Engineer: The binder covers a helical face, an adjoining strand and nearby loops on the type I-F CRISPR-associated endoribonuclease Cas6/Csy4 from Desulfovibrio.

The target sequence is MMPRVYFDIEAVVAVEDTGMSAPVLRGRMLALLHPLFAAKPHTYALAIPAGRQAFCDKGGGMVRIFASDREDLDALAASLAQLPWMRDYARLHYPVTVSEDYGGAWVAFRRYRIPTLKSDRKTGAEAGQLRQRRILGMQKEKMDYFVVNSRSTGQHFTLAVRRESGTPPQAECLPNSYGLCSAHNLFCVPDLP

The starting minibinder, 63 residues long, is MKRLETPNYRFIFNYAKSSSKAGRKAAKIWLKESIKLLEKGKTAKLDGKKVTAKELKKILKEV

Folding the sequences together gives this model.
């Protein structure tokens, strides 16, 4: 894919008290997006708009979804419209085309891995120390993160996302099933406000 | 967990008028849900103007 068009999804934190933290609320949004991204491999890239630090501190936050073609965003919007949570807690924004002469910043989004407590029993104490160091690193860099709760598996995990400045892609971008860069496919998207 | 009472009507109306079949499908779903909420006595505004179930039903017929 190439990042030619995008729309934003705003997680609406409490006009009323929901009892959920902002990272958990946006983690629910990511959990709903993940199977839709997985159904169309390498089609959707996830970004966090420039200056939207709400993921780190307060508020529900905003995610930006890039695609090559408008039709892919329209199809995603139709799928999201069928989800009661999206109708209740998310505001979808109408798609926007990236200018062909866009001359602004470019940014990559990579998963910053935080080890789970289910790591190798032989290294249990060492895995706990590594986990603590990674959490502190996430906090020091003020990374955006999602707290994902899977009801089907009972798994709880933190997906932290690191921003890295870069250059326009010269080859096809291959986002993973979370819309992020992988170890073998680093790509940048426009860092629009 | 409480539901959002006012959906993004600008998003809904822009898709309802679009040439995109998938976009119009999304708009139809959102319109039907919004009509239900308005008929139950919920209120909604776009740019300070009240949105009515009658107005949304007219748009839904034309999508």
């Amino acid at each position: 894919m190439m990042p030619r068009v995008y729309f934003d999804i705003e997680a609406v934190v409490a006009v009323e008290d929901t009892g959920m933290s902002a990272p958990v609320l946006r983690g629910r949004m990511l959990a709903l997006l993940h199977p839709l991204f997985a159904a169309k491999p390498h089609t959707y890239a996830l970004a966090i708009p420039a200056g939207r630090q709400a993921f780190c501190d307060k508020g529900g936050g905003m995610v930006r979804i890039f695609a090559s073609d408008r039709e892919d965003l329209d199809a995603l919007a139709a799928s999201l419209a069928q989800l009661p949570w999206m109708r209740d807690y998310a505001r979808l924004h109408y798609p926007v085309t990236v200018s062909e002469d866009y001359g602004g910043a470019w940014v990559a989004f990579r998963r910053y891995r935080i080890p789970t407590l289910k790591s190798d029993r032989k290294t249990g104490a060492e895995a706990g120390q590594l986990r603590q160091r990674r959490i502190l690193g996430m906090q020091k860099e003020k990374m955006d993160y999602f707290v994902v709760n899977s009801r089907s598996t009972g798994q709880h995990f933190t997906l932290a996302v690191r921003r890295e400045s870069g250059t326009p892609p010269q080859a096809e971008c291959l986002p993973n099933s979370y819309g992020l860069c992988s170890a073998h496919n680093l790509f940048c998207v426009p860092d629009l406000p | 967990m409480k539901r959002l009472e006012t959906p993004n009507y600008r998003f809904i109306f822009n898709y309802a008028k679009s040439s995109s079949k998938a976009g119009r499908k999304a708009a139809k779903i959102w319109l039907k849900e919004s009509i239900k909420l308005l008929e139950k006595g919920k209120t909604a505004k776009l740019d300070g103007k009240k949105v009515t179930a009658k107005e949304l039903k007219k748009i839904l017929k034309e999508v």

What does that surface offer?

Analyst: The target has a small alanine patch at Ala77, Ala78 and Ala81, flanked by charged Asp74 and Arg87, with Leu92 to Pro95 alongside. All structures and binding changes here are computed, and none is confirmed by experiment. Each mutant of the binder is compared with the reference, the best design so far.

Engineer: Take lysine 2 to isoleucine with tyrosine 15 to methionine. Lys2 touches target Glu16, while Tyr15 hydrogen-bonds to Asp74 and lies against Ala77, Tyr94 and Pro95. Is this mutant a poorer binder?

Analyst: Yes, it is predicted to be far poorer. Met15 reaches only target Asp74 and Tyr94, and Ile2 grazes Ala14. Losing the tyrosine's ring and hydrogen bond probably hurts, though either mutation could contribute.

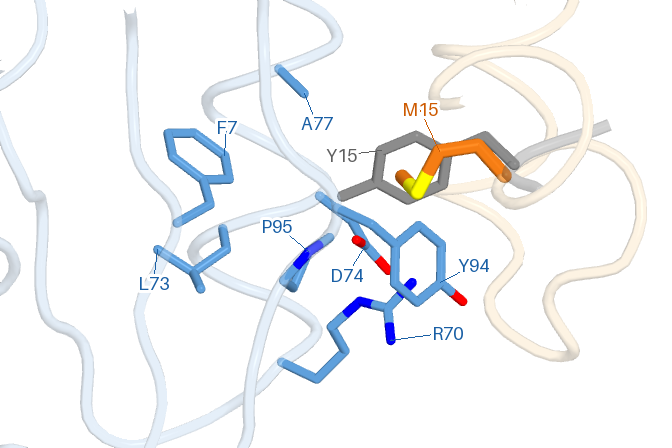
Tyrosine 15 to methionine, with the old side chain gray, the new one orange, and target residues including Asp74 and Tyr94 blue. Dashes in these pictures mark polar contacts in a single prediction; the text follows the consensus of the predictions, so the two can differ.

Engineer: Now lysine 2 to isoleucine comes with alanine 26 to lysine. Lys2 meets target Glu16, and Ala26 rests on Ala77 and Ala78. With only these differences, would binding stay the same?

Analyst: No, it is expected to fall sharply, and no reliable bound arrangement emerges. A long, charged side chain may fit the alanine patch badly.

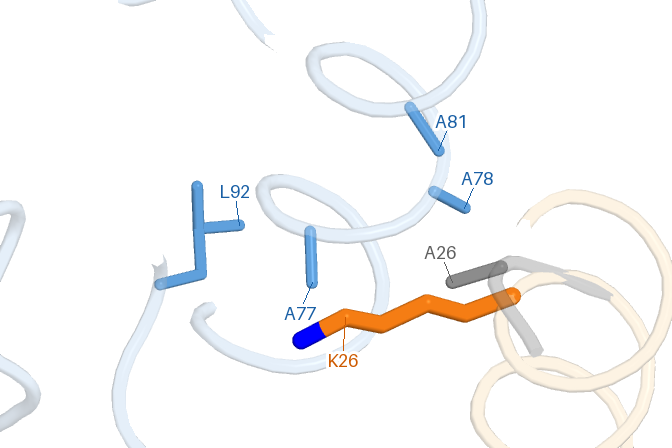
Alanine 26 to lysine, overlaid on the reference pose near target Ala77 and Ala78.

Engineer: Characterise glutamate 5 to tyrosine with alanine 22 to isoleucine. Glu5 has no steady partner, and Ala22 touches target Asp74.

Analyst: Unfavourable: predicted binding suffers. Tyr5 brushes target Arg87 and Ile22 adds Ala75, but binder Ser20 stops packing against Asp74. A branched hydrocarbon may disturb this polar corner.

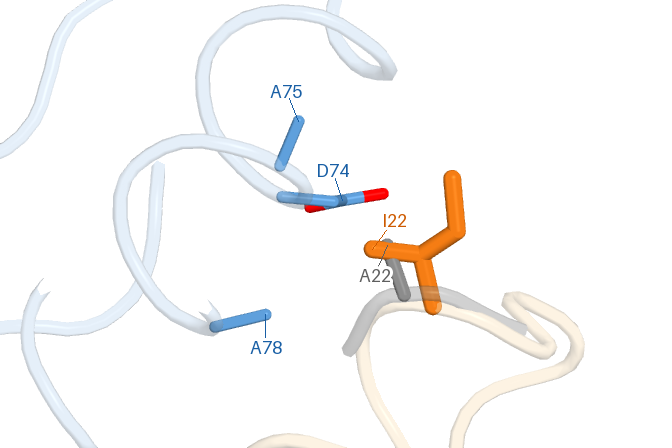
Alanine 22 to isoleucine beside target Asp74, Ala75 and Ala78.

Engineer: Consider asparagine 8 to isoleucine, tyrosine 15 to glycine and alanine 22 to tryptophan. Asn8 hydrogen-bonds to the target's Leu92 backbone, and the other two meet Asp74. Does this bind less well?

Analyst: Yes, far less well in the prediction, which cannot place it with confidence. Removing two hydrogen-bonding side chains while adding bulk could explain that.

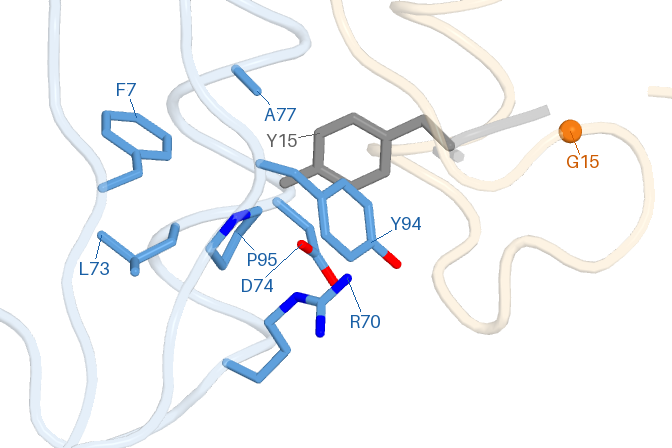
Tyrosine 15 to glycine, overlaid on the reference pose near target Asp74 and Tyr94.

Engineer: Suppose only lysine 2 to phenylalanine and alanine 22 to lysine, at the contacts with target Glu16 and Asp74. Would binding hold steady?

Analyst: No, it is predicted to drop steeply. The complex is too uncertain for contacts to explain why, but a nearby target acid evidently does not guarantee that lysine helps.

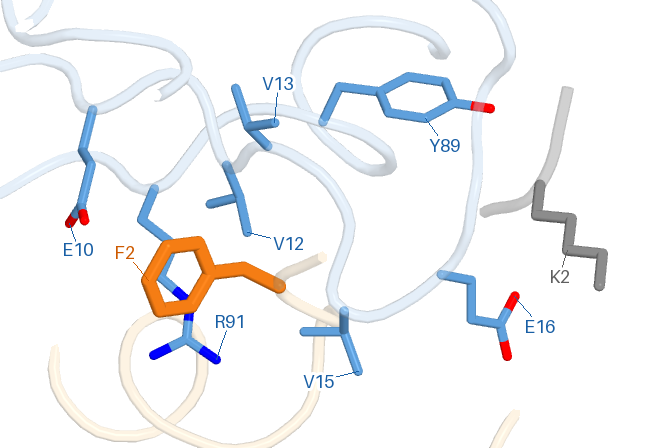
Lysine 2 to phenylalanine, overlaid on the reference pose near target Val12 and Glu16.

Engineer: How would you describe threonine 6 to glutamate with tyrosine 15 to arginine? Thr6 has a backbone hydrogen bond to target Arg91, and Tyr15 spans Asp74 and Tyr94.

Analyst: Strongly unfavourable for modelled binding, with no dependable placement. Arginine could in principle pair with target Asp74, but may be a poor substitute for the ring.

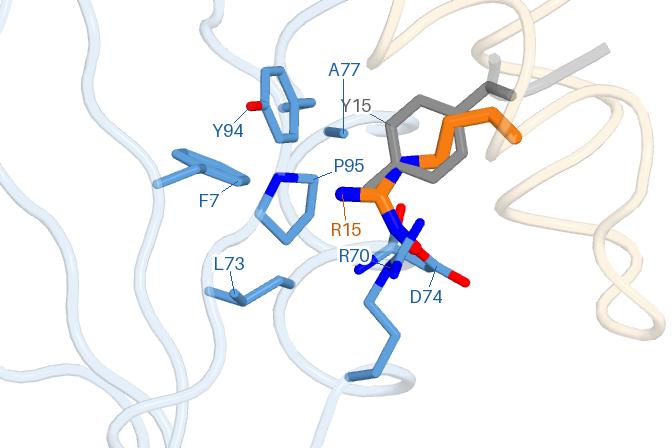
Tyrosine 15 to arginine among target Arg70, Asp74 and Tyr94.

Engineer: Next come asparagine 14 to leucine and isoleucine 29 to histidine. The originals lean on target Tyr94 and Ala81, respectively. Is this a weaker binder?

Analyst: Yes, much weaker, as computed. Leu14 keeps its partner and His29 hydrogen-bonds to the target's Ala81 backbone, but binder Phe11 loses His93 and binder Ala26 loses Ala77. The new bond seems not to repay the lost packing.

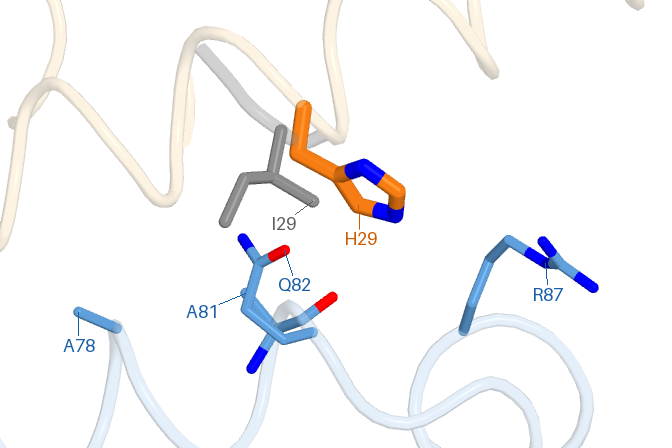
Isoleucine 29 to histidine near target Ala81 and Gln82.

Engineer: Take leucine 4 to methionine with tyrosine 15 to histidine. Leu4 touches target Val12 and Asp88, and Tyr15 bonds to Asp74. Would binding be unchanged?

Analyst: No, a large decrease is predicted, without a trustworthy bound structure. Histidine may be too short to do the tyrosine's job, although its effect is not isolated.

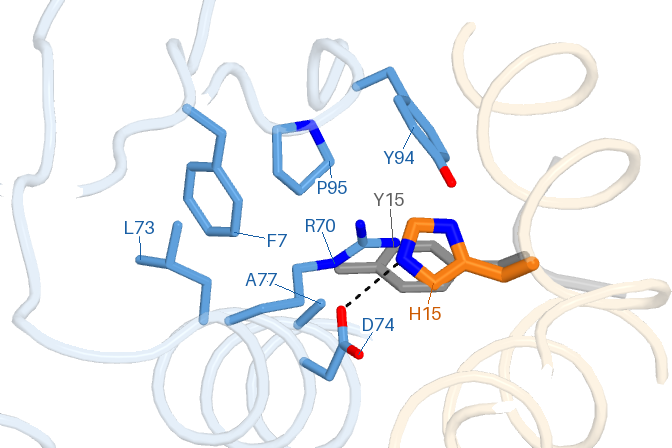
Tyrosine 15 to histidine near target Asp74, Tyr94 and Pro95.

Engineer: Characterise proline 7 to tryptophan, alanine 22 to asparagine and lysine 42 to leucine. Only Ala22 has a steady target contact, with Asp74.

Analyst: Favourable: predicted binding improves, and this becomes the reference. Trp7 lies against target Arg87 and hydrogen-bonds to its backbone. Asn22 bonds to target Glu71 and touches Asp74, Ala75 and Ala78, while Leu42 has no lasting contact. Either new bond could help.

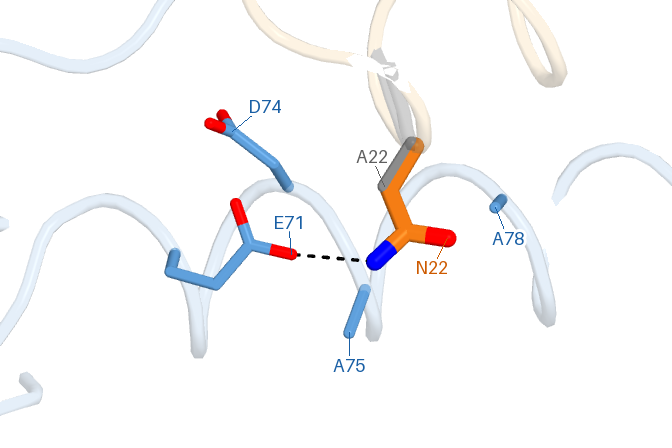
Alanine 22 to asparagine with target Glu71, Asp74, Ala75 and Ala78.

Engineer: Now tryptophan 30 to tyrosine and leucine 46 to phenylalanine. Trp30 rests on target Arg87, and Leu46 is off the interface. Is this mutant a poorer binder?

Analyst: No, it is predicted to be better, and both mutations carry forward. Tyr30 touches target Ala81 as well as Arg87, while Phe46 stays off the interface. Binder Phe11 gains Ala77 and binder Ile29 gains Gln82, so the smaller ring may let the helices settle closer.

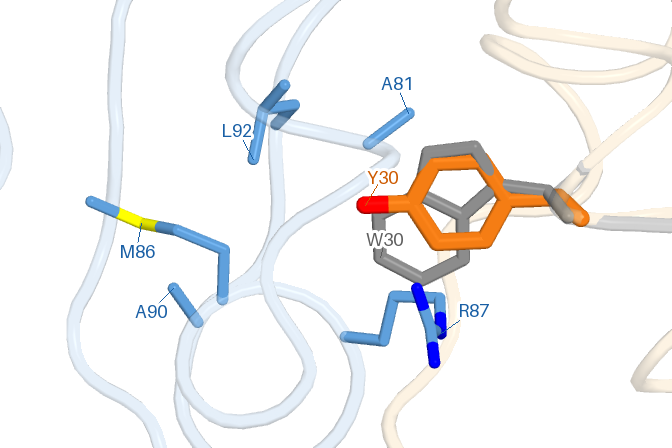
Tryptophan 30 to tyrosine near target Ala81, Arg87 and Leu92.

Engineer: Suppose glutamate 5 to lysine, phenylalanine 11 to glutamate and tyrosine 30 to glutamine. On the target, Glu5 grazes Arg91, Phe11 covers Ala77, Leu92 and His93, and Tyr30 meets Ala81 and Arg87. Would binding stay the same?

Analyst: No, it is expected to decrease greatly. Lys5 and Glu11 hydrogen-bond to target Arg91 and Tyr94, but Gln30 hardly reaches Ala81, and binder Trp7, Asn8 and Tyr15 lose their earlier hydrogen bonds. Replacing two rings with polar groups probably unsettles the interface.

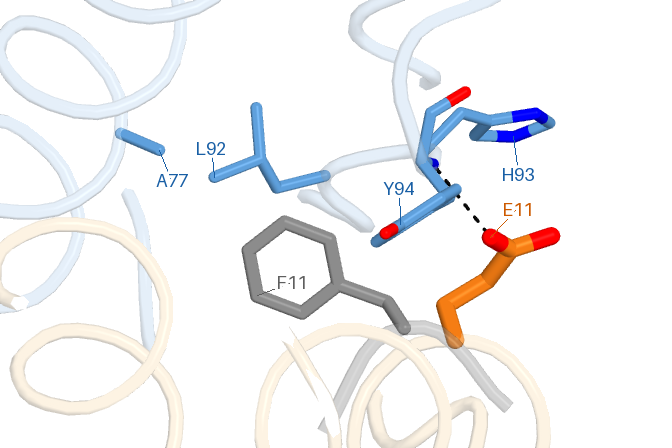
Phenylalanine 11 to glutamate near target Ala77, Leu92, His93 and Tyr94.

Engineer: What is the effect of alanine 26 to valine with serine 34 to valine? Ala26 touches target Ala77, and Ser34 has no steady partner.

Analyst: Neutral: modelled binding is about the same, so the reference stays. Val26 adds target Ala78 and Val34 adds nothing, while binder Trp7 loses its hydrogen bond. Gains and losses may cancel.

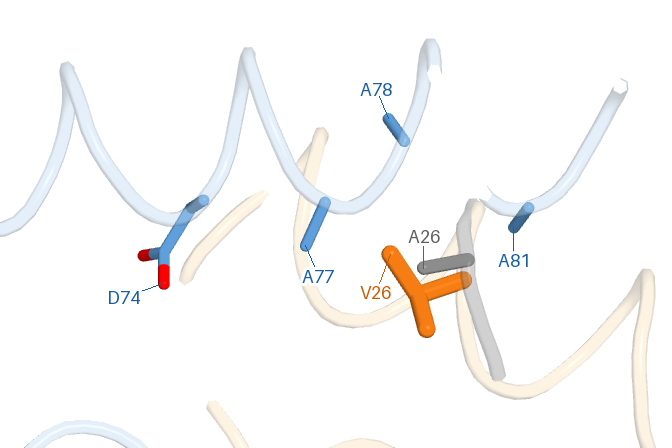
Alanine 26 to valine facing target Ala77 and Ala78.

Engineer: Consider tyrosine 15 to tryptophan with lysine 25 to serine. Tyr15 bonds to target Asp74, and Lys25 touches Ala78. Does this bind less well?

Analyst: Yes, far less well by prediction. Trp15 keeps the packing and adds target Phe7, but lacks the Asp74 bond. Ser25 loses contact, and binder Asn8 loses its bond to Leu92. Extra ring surface apparently cannot cover these losses.

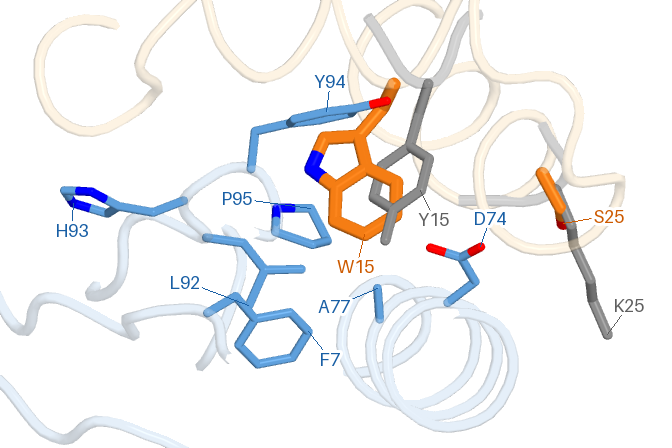
Tyrosine 15 to tryptophan and lysine 25 to serine, with target Phe7, Asp74 and Tyr94.

Engineer: Take asparagine 22 to arginine, alanine 26 to leucine and glutamate 33 to aspartate. Their target partners include Glu71, Ala77 and Arg87, respectively. Would binding be unchanged?

Analyst: No, computed binding falls heavily, and the binder's position is unresolved. The two larger side chains may crowd the target helix.

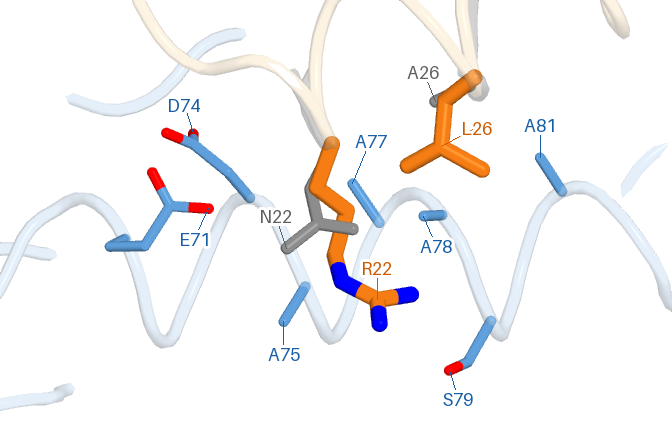
Asparagine 22 to arginine and alanine 26 to leucine, overlaid on the reference pose near target Glu71 and Ala77.

Engineer: Characterise tyrosine 9 to proline with serine 34 to valine. Neither original steadily touches the target.

Analyst: Favourable: predicted binding improves, and both join the reference. Neither new residue makes steady contact, but binder Thr6 now hydrogen-bonds to the target's Arg87 backbone in place of Trp7, and gains packing with Arg87 and Tyr89. The effect looks indirect, perhaps from proline shaping the start of the first helix.

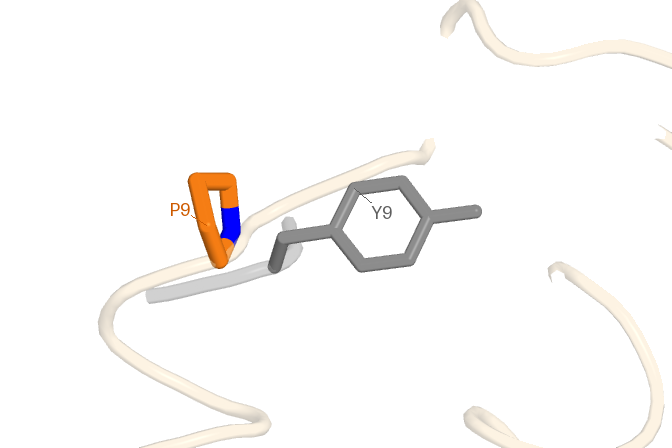
Tyrosine 9 to proline, with no target residue near enough to draw.

Engineer: Now tryptophan 7 to glutamine with tyrosine 30 to glutamine. Trp7 skims target Arg91, and Tyr30 sits against Ala81, Arg87 and Leu92. Is this a poorer binder?

Analyst: Yes, it is predicted to be poorer. Gln7 only brushes target Arg87 and Arg91, and Gln30 scarcely reaches Leu92. Lost ring packing at position 30 is a likely cause.

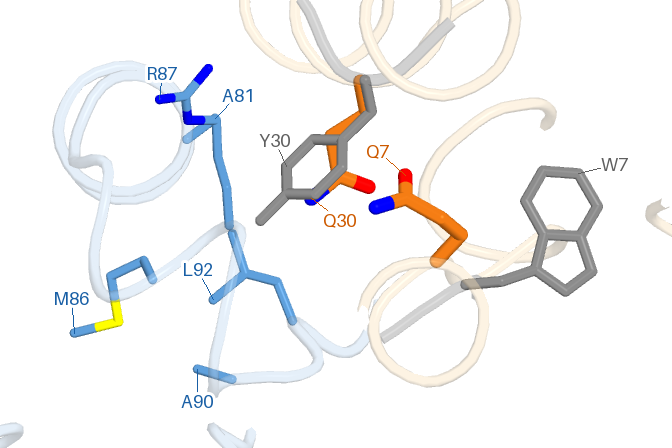
Tyrosine 30 to glutamine and tryptophan 7 to glutamine, with target Ala81, Arg87 and Leu92.

Engineer: Suppose methionine 1 to alanine and glutamate 5 to isoleucine. The originals make backbone hydrogen bonds to target Asp88 and Arg91. Would binding stay the same?

Analyst: Yes, it is expected to stay about level, and the reference stands. Ala1 loses contact, while Ile5 keeps its bond and adds target Val12, Val13 and Ala14, possibly an even trade.

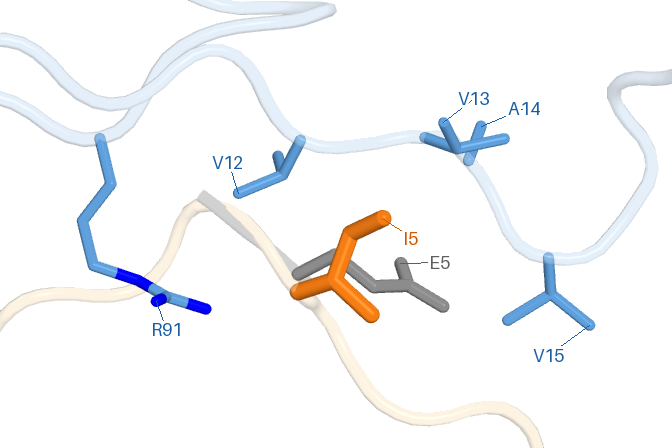
Glutamate 5 to isoleucine near target Val12, Ala14 and Arg91.

Engineer: Which design is best overall?

Analyst: The one carrying Trp7, Pro9, Asn22, Tyr30, Val34, Leu42 and Phe46, which is predicted to bind far better than the start.

Its sequence is MKRLETWNPRFIFNYAKSSSKNGRKAAKIYLKEVIKLLEKGLTAKFDGKKVTAKELKKILKEV

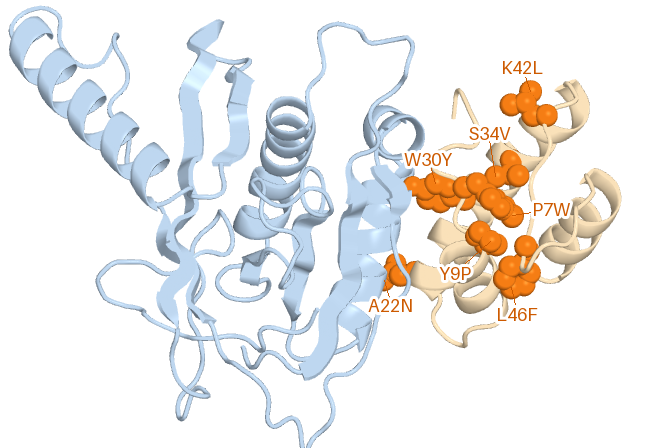
The whole final complex, with the target pale blue, the binder pale orange and side chains that differ from the start as orange spheres.

Engineer: What does this target want from a binder?

Analyst: The mutations come in groups, so single-position preferences are inferences. The predictions favour three aromatic anchors on the binder: Phe11 against target Leu92 and His93, Tyr15 against Tyr94 and Pro95 with a hydrogen bond to Asp74, and Tyr30 against Ala81, Arg87 and Leu92. Over the alanine patch, they favour a small nonpolar residue at binder position 26 and a hydrophobic one at 29. At the rim, they favour compact polar groups: binder Thr6 and Asn8 bonding to the target backbone, and binder Ser20 and Asn22 beside Asp74.

They argue against replacing the binder's Tyr15, even with another ring, against exchanging the rings at 11 and 30 for flexible polar chains, and against long or bulky side chains at 22 and 26.